Scientist: The target is a PAAR motif family protein, and an antibody Fv is modelled against a patch of its strands and loops.

The target sequence is MSRAFIVEGDAHSHGGHVLAGSEHAGIDGQAFACEGHPAICLLHGRTHIEGASSHLNIHGRKTALDGDKLACGATLIAGRQGRAKHQ

The starting Fv is VH: QVQLVQSGAEVKKPGSSVKVSCKASGYVSKDLPINWVRQAPGQGLEYLGIILIEYDLPNYNEKFKGRVTITADKSTSTAYMELSSLRSEDTAVYYCARLDFATKPGEKASDVWGQGTMVTVSS VL: DVVMTQSPLSLPVTLGQPASISCRSSQSAVDSNGNNQLYWFQQRPGQSPRRLIYQASYRDSGVPDRFSGSGSGTDFTLKISRVEAEDVGVYYCMQRRGALMTFGQGTKLEIK

This is the structural model for those sequences.
Amino acid sequence: MSRAFIVEGDAHSHGGHVLAGSEHAGIDGQAFACEGHPAICLLHGRTHIEGASSHLNIHGRKTALDGDKLACGATLIAGRQGRAKHQ
Amino acid sequence: QVQLVQSGAEVKKPGSSVKVSCKASGYVSKDLPINWVRQAPGQGLEYLGIILIEYDLPNYNEKFKGRVTITADKSTSTAYMELSSLRSEDTAVYYCARLDFATKPGEKASDVWGQGTMVTVSS
Amino acid sequence: DVVMTQSPLSLPVTLGQPASISCRSSQSAVDSNGNNQLYWFQQRPGQSPRRLIYQASYRDSGVPDRFSGSGSGTDFTLKISRVEAEDVGVYYCMQRRGALMTFGQGTKLEIK
Repeated sequence: MSRAFIVEGDAHSHGGHVLAGSEHAGIDGQAFACEGHPAICLLHGRTHIEGASSHLNIHGRKTALDGDKLACGATLIAGRQGRAKHQ
Repeated sequence: QVQLVQSGAEVKKPGSSVKVSCKASGYVSKDLPINWVRQAPGQGLEYLGIILIEYDLPNYNEKFKGRVTITADKSTSTAYMELSSLRSEDTAVYYCARLDFATKPGEKASDVWGQGTMVTVSS
Repeated sequence: DVVMTQSPLSLPVTLGQPASISCRSSQSAVDSNGNNQLYWFQQRPGQSPRRLIYQASYRDSGVPDRFSGSGSGTDFTLKISRVEAEDVGVYYCMQRRGALMTFGQGTKLEIK
């Protein structure tokens, strides 16, 4: 099953969104979100991507995919782009 | 410790709006959200929505269909809940609360509730 | 929509005896991490609510250990091992799904 890459601004299951993504790579002007990138959570405040699961690294950080987690336990939702996917 | 102090009771006519304030005071170690909950006389609790004050980032119970607006003033650590197009069934005590949902099972967690604000909607 | 159903709605109990309150959800409370997002609140007469239990079974800070929560999925129970006079009030379960919270209708606990 392919899973879309997460980008800056993508939402998550707790409410809120990814605050910032990679300065180096993206699609359609939207930065790929990676391990350690910040997010804001309505329930938990400022948090970050933890456990990004793709095989694609950008400057030493794995990119996050639809279904990956934030440190607060939220599940990332790919909603801002659907073309870039990971197998 | 954190305390939540709400604005005073209000009497309103149908069709008008009410704005209830919730001021957080005391030391906070976490940036936790303010939740809004109401309770009609003799009835149970009903969730209205949530706001993260520092980011002025709200979310709403869809049952209120844009009648509820939740805002914040981070300079005063105050959240506001405004309910428009008031009806008699909106008569209730309105509470604000900081709820720590904890990240991991077994983490220490606590809640803080405001004292409640009675809003009466009558002709 | 999530529907939370509590039973009983009225619970008279003799002082010092155990009490048990059931909560059933129309949808599983298990989140994607395997944790039950089910919560218990107490409202004493004339007071604001106060949380007792988070994530089905963990007591909030300062909650006496005579209160315990159990259950998983759709069926949950709050137990009071020995009811005290201060336990009079209404008890609510609540399920959290994302930032949406749904309360049960409440169980009124009274001393016989």

Colleague: All the structures and outcomes here are model predictions, not experimental results. Numbering runs sequentially along each chain. Antibody residues carry HC or LC, for heavy or light chain, and unmarked residues are the target's.

Scientist: Step one is HC D56G + LC A99P. HC D56 has no steady target contact, and LC A99, in CDR-L3, grazes H14, L42 and L43. What happens?

Colleague: The pair is predicted to bind more tightly and becomes the parent sequence for further steps. LC P99 packs against H14. Proline may also stiffen the loop, but either substitution could be responsible.

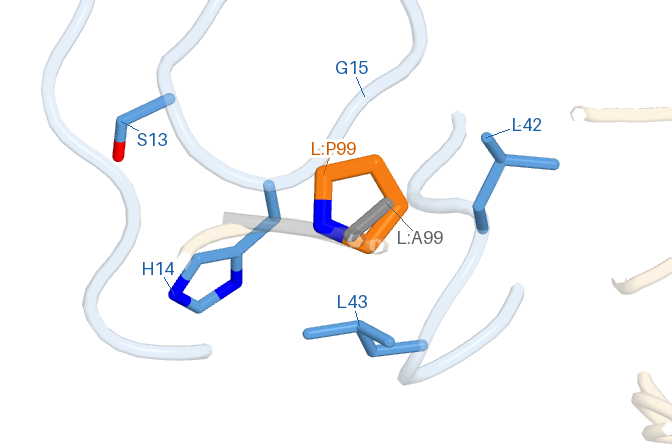
LC A99P near H14, L42 and L43, with the old side chain gray, the new one orange and target residues blue. Dashes in these pictures mark polar contacts in a single prediction; the text goes by what most predictions agree on, which may be fewer bonds.

Scientist: Next is HC T103I + LC P99A. The threonine, in CDR-H3, rests on H44 and C72, and the proline on H14.

Colleague: The calculation disfavors this, so the parent sequence stays. HC I103 makes no steady contact, and LC A99 only brushes H14 and L42. Lost packing at either position may explain it.

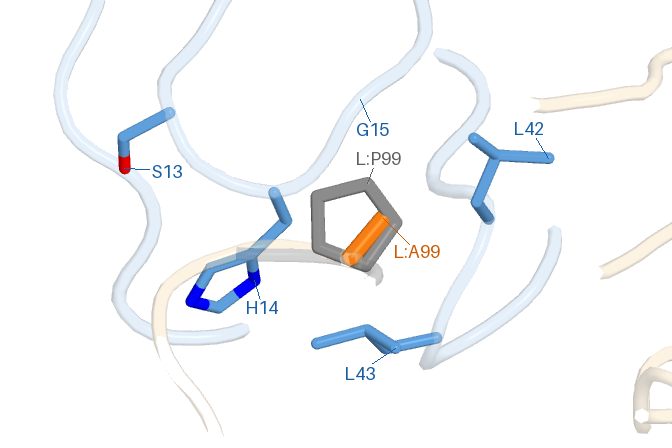
LC P99A beside H14, L42 and L43.

Scientist: And HC D100G + HC T103I? The aspartate has no lasting target contact, while the threonine again starts on H44 and C72.

Colleague: This is computed to be favorable, and both carry forward. Here HC I103 does pack on H44 and C72. Glycine perhaps lets the loop seat the more hydrophobic side chain, though their contributions aren't separated.

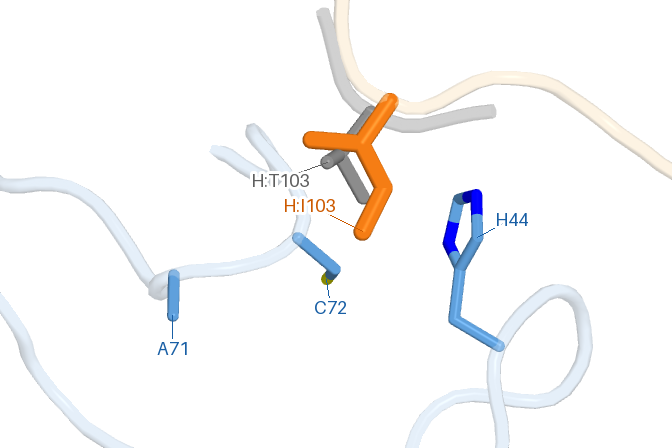
HC T103I with H44, A71 and C72.

Scientist: What about HC L57N + LC N33W? The CDR-H2 leucine lies against L42, and the CDR-L1 asparagine hydrogen-bonds to K69 and the G73 backbone.

Colleague: It is predicted to bind far more weakly and is dropped. Tryptophan lies on C72 and G73 without those hydrogen bonds, and HC N57 merely skims G16, H17 and L42. HC L52 also loses G45, and LC P99 loses L42. Giving up both polar anchoring and hydrophobic packing is the likely cost.

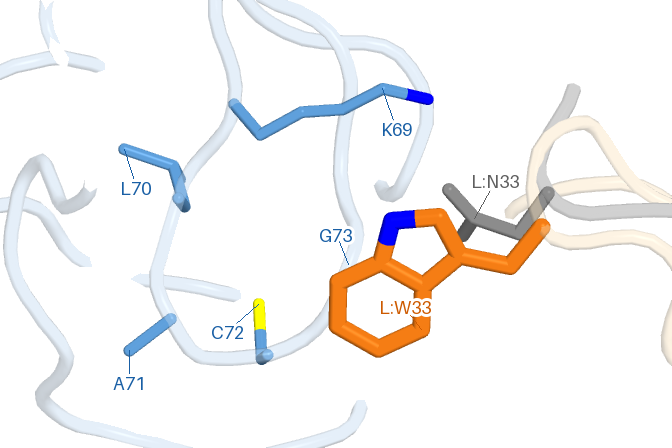
LC N33W near K69, C72 and G73.

Scientist: HC F101 in CDR-H3 packs against L43, and its backbone hydrogen-bonds to H44. How does HC F101R fare?

Colleague: It is predicted to destabilize the complex greatly, so phenylalanine stays. Arginine bonds to the H44 backbone but gives up L43, and LC P99 loses H14. A charged side chain probably covers that leucine poorly compared with an aromatic ring.

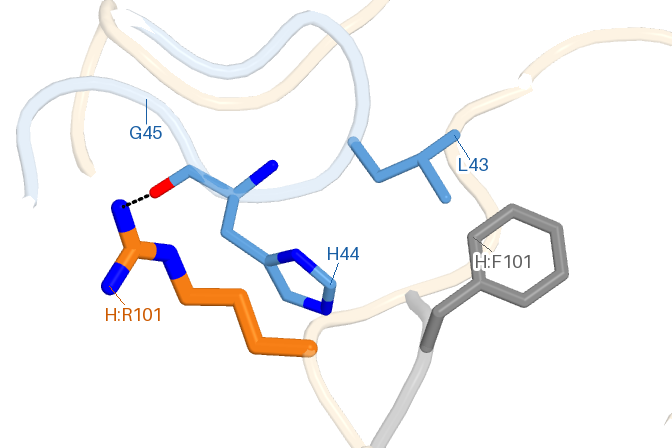
HC F101R beside L43, H44 and G45.

Scientist: LC R96, in CDR-L3, also leans on L43. What does LC R96A do?

Colleague: It is strongly disfavored by the calculation and not kept. No reliable binding pose emerges. Arginine's long hydrocarbon stem may provide packing that alanine is too short to supply.

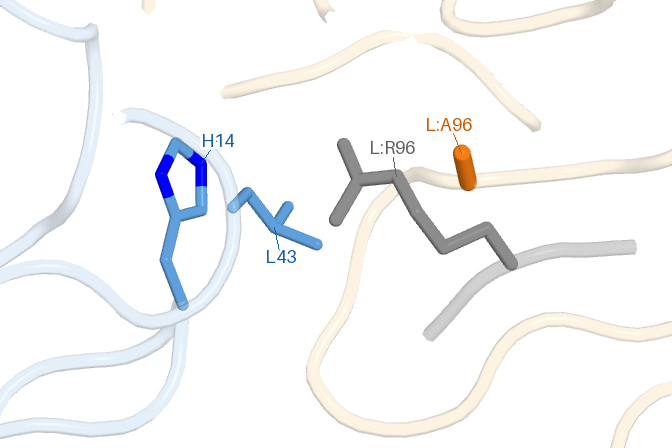
LC R96A with H14 and L43.

Scientist: The next step is HC Y55P + HC I103V. The CDR-H2 tyrosine sits on I40, and the isoleucine on H44 and C72.

Colleague: Predicted binding is about unchanged, and the parent sequence stands. Proline still meets I40, and valine still meets H44 and C72, suggesting that smaller nonpolar side chains can serve here.

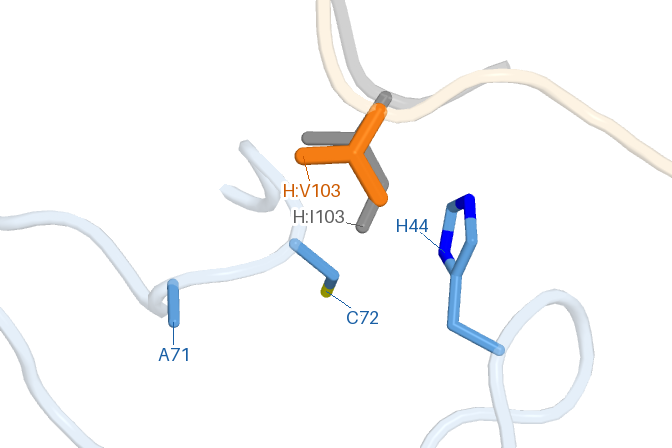
HC I103V near H44, A71 and C72.

Scientist: And HC D31E + LC N33Y? The CDR-H1 aspartate touches G45 and hydrogen-bonds to the R46 backbone. The asparagine bonds to K69 and G73.

Colleague: That is computed to be very unfavorable, so neither stays. Glutamate keeps the aspartate's contacts and adds packing on R46, while tyrosine just rests on G73. Both aromatic replacements of LC N33 lose its hydrogen bonds, making that the likelier cause, although neither is tried alone.

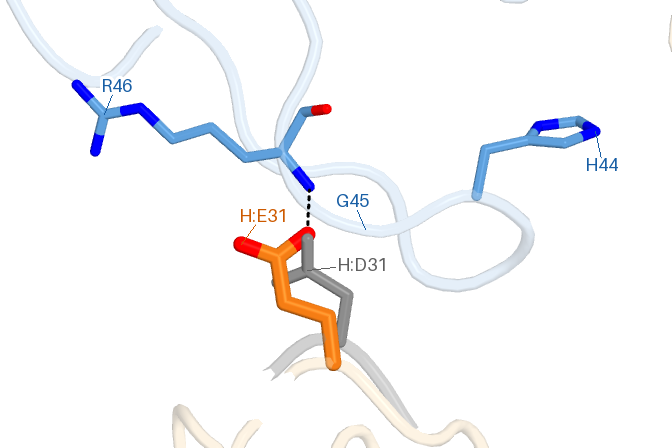
HC D31E beside G45 and R46.

Scientist: What of HC F101L + HC I103F? The phenylalanine engages L43 and H44, and the isoleucine H44 and C72.

Colleague: This variant is predicted to bind much more weakly and is set aside. HC L101 keeps L43 but loses the H44 bond, and LC P99 loses L42. Yet HC F103 spreads over H44, T47, A71 and C72, the HC A102 backbone bonds to H44, HC D31 packs against R46, and HC K104 forms a salt bridge with E50. The contacts don't readily explain the result.

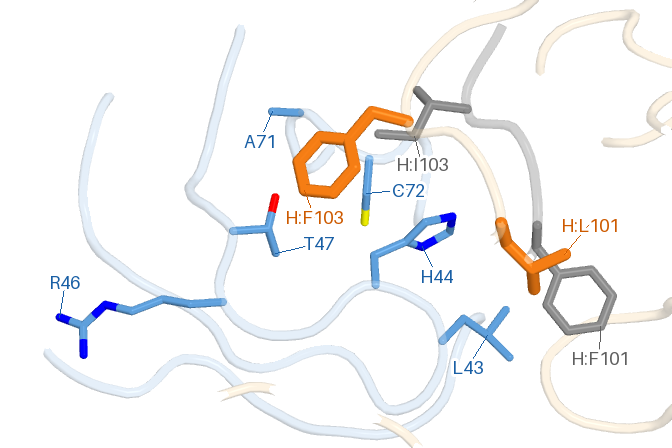
HC F101L + HC I103F among L43, H44, T47, A71 and C72.

Scientist: HC P33, in CDR-H1, lightly touches L42 and L43. What follows from HC P33S?

Colleague: It is predicted to stabilize the complex and joins the parent sequence. Serine hydrogen-bonds to the L42 backbone, while HC L57 takes over I40 from HC L52. The gain plausibly comes from a small hydroxyl satisfying a backbone group, which proline's ring cannot do.

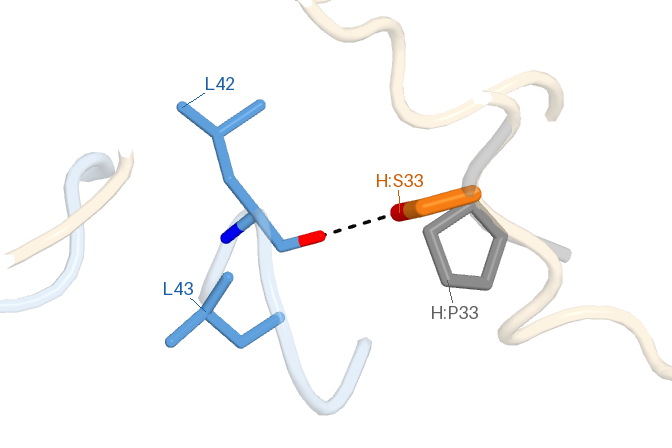
HC P33S next to L42 and L43.

Scientist: How about HC D31H + HC Y55E? The aspartate contacts G45 and the R46 backbone, and the tyrosine I40.

Colleague: The pair is computed to be unfavorable and isn't retained. Histidine preserves those contacts and adds packing on R46. Glutamate still reaches I40, which passes from HC L57 back to HC L52. Placing a charge against hydrophobic I40 may be the penalty, or removing an acid near R46.

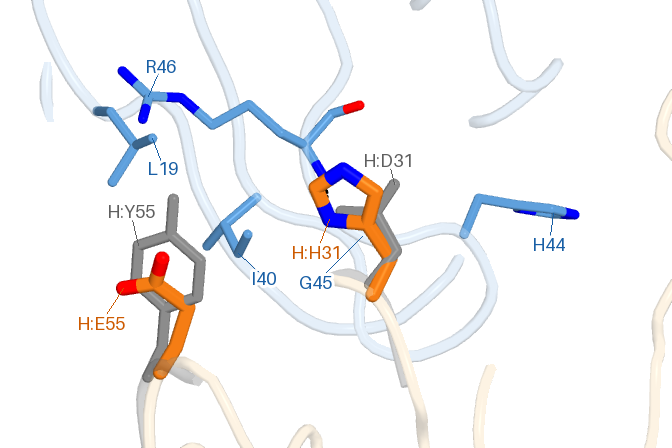
HC D31H + HC Y55E with I40, G45 and R46.

Scientist: Then HC Y55V + LC G98H? The tyrosine covers I40, and the CDR-L3 glycine grazes S13, H14 and L43.

Colleague: The calculation strongly disfavors it, leaving the parent sequence in place. There is no dependable pose to inspect. Since proline is tolerated at HC 55 in an earlier pair, suspicion falls more on losing the glycine.

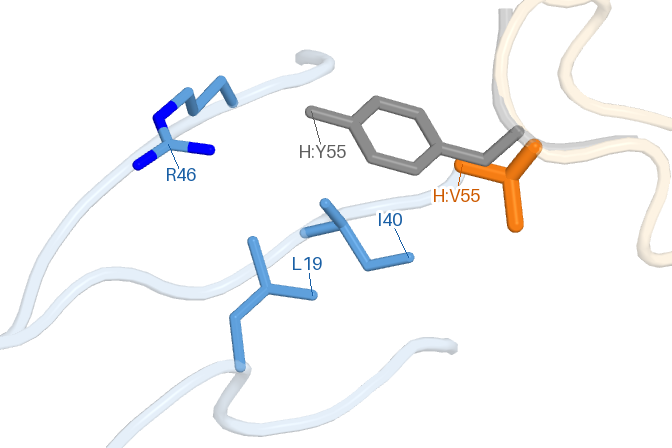
HC Y55V, overlaid on the parent's pose, near L19, I40 and R46.

Scientist: Consider HC S33K + LC R96G. The serine bonds to the L42 backbone, and the arginine lies against L43.

Colleague: This is predicted to destabilize the complex severely and is dropped, with its binding geometry uncertain. Shortening LC R96 is already costly alone, and lysine may be too long for the serine's place.

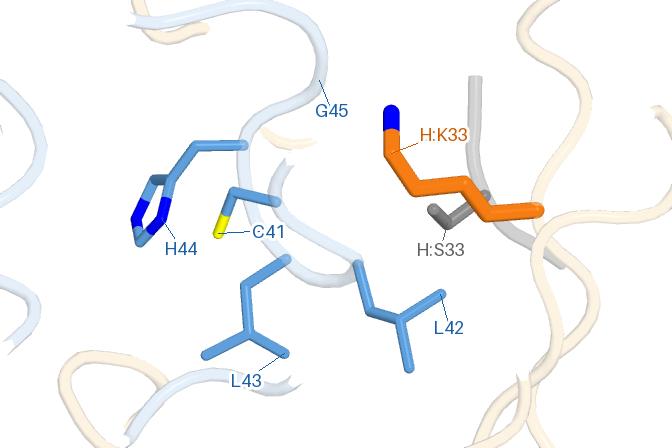
HC S33K near C41, L42 and L43.

Scientist: What about HC I103V + LC G98N? The isoleucine meets H44 and C72, and the glycine skims S13, H14 and L43.

Colleague: It is predicted to bind far more weakly, so neither carries forward. No trustworthy pose results. Valine is tolerated in an earlier pair, which points toward LC 98, where the loop may need glycine's small size or backbone freedom.

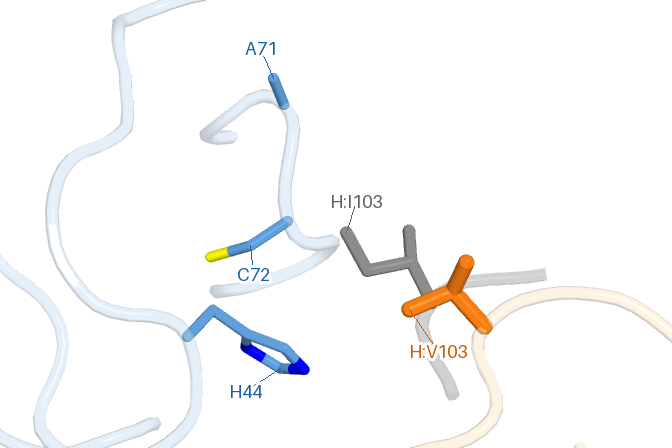
HC I103V, overlaid on the parent's pose, beside H44, A71 and C72.

Scientist: And HC S33K + LC G98D, replacing the serine bonded to L42 and that same glycine by S13, H14 and L43?

Colleague: It is computed to be highly unfavorable, and the parent sequence holds. The Fv can't be placed reliably. Crowding at either position could be responsible.

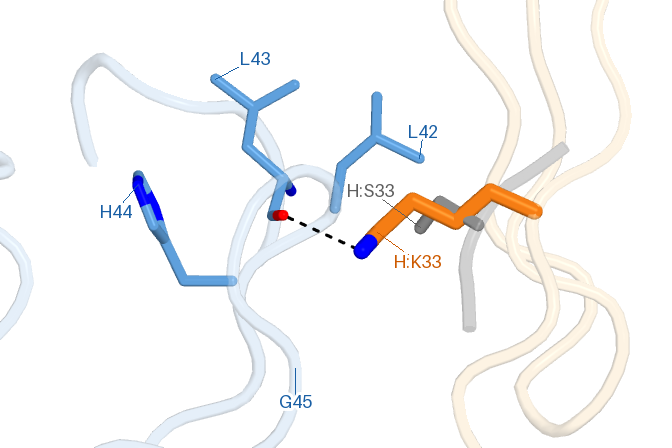
HC S33K with L42, L43, H44 and G45.

Scientist: Which variant ranks highest overall?

Colleague: The one carrying HC P33S + HC D56G + HC D100G + HC T103I + LC A99P. It is predicted to bind far more tightly than the start, with a confidently modelled interface.

Its sequence is VH: QVQLVQSGAEVKKPGSSVKVSCKASGYVSKDLSINWVRQAPGQGLEYLGIILIEYGLPNYNEKFKGRVTITADKSTSTAYMELSSLRSEDTAVYYCARLGFAIKPGEKASDVWGQGTMVTVSS VL: DVVMTQSPLSLPVTLGQPASISCRSSQSAVDSNGNNQLYWFQQRPGQSPRRLIYQASYRDSGVPDRFSGSGSGTDFTLKISRVEAEDVGVYYCMQRRGPLMTFGQGTKLEIK

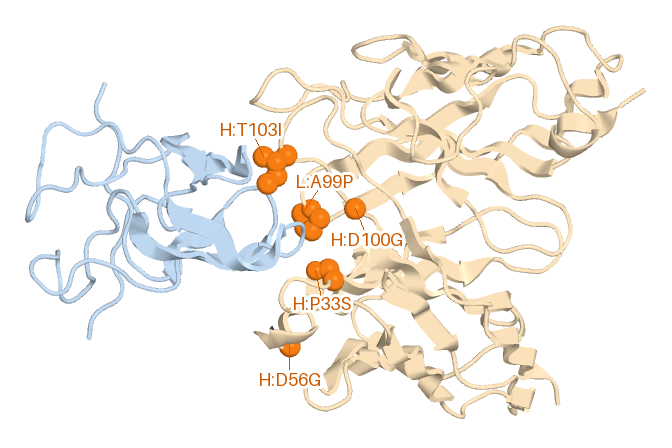
The whole final complex, with the target pale blue, the binder pale orange and side chains that differ from the start as orange spheres.

Scientist: So what does this target want from a binder?

Colleague: The predictions favor close, largely nonpolar cover of I40, L42 and L43. HC Y55 and HC L57 take I40; HC I50, HC L57 and HC N59 surround L42; and HC F101 and LC R96 cover L43. Alongside, LC P99 meets H14 and L42, and a branched aliphatic residue at HC 103 suits H44 and C72.

They also favor short polar side chains around that patch: HC S33 and HC D31 for the L42 and R46 backbones, LC S32 for K69 and T75, and LC N33 for K69 and G73.

They disfavor arginine at HC 101 and shortening LC R96. Less certainly, because the evidence comes from pairs, they argue against aromatics at LC 33, lysine at HC 33 and replacing LC G98.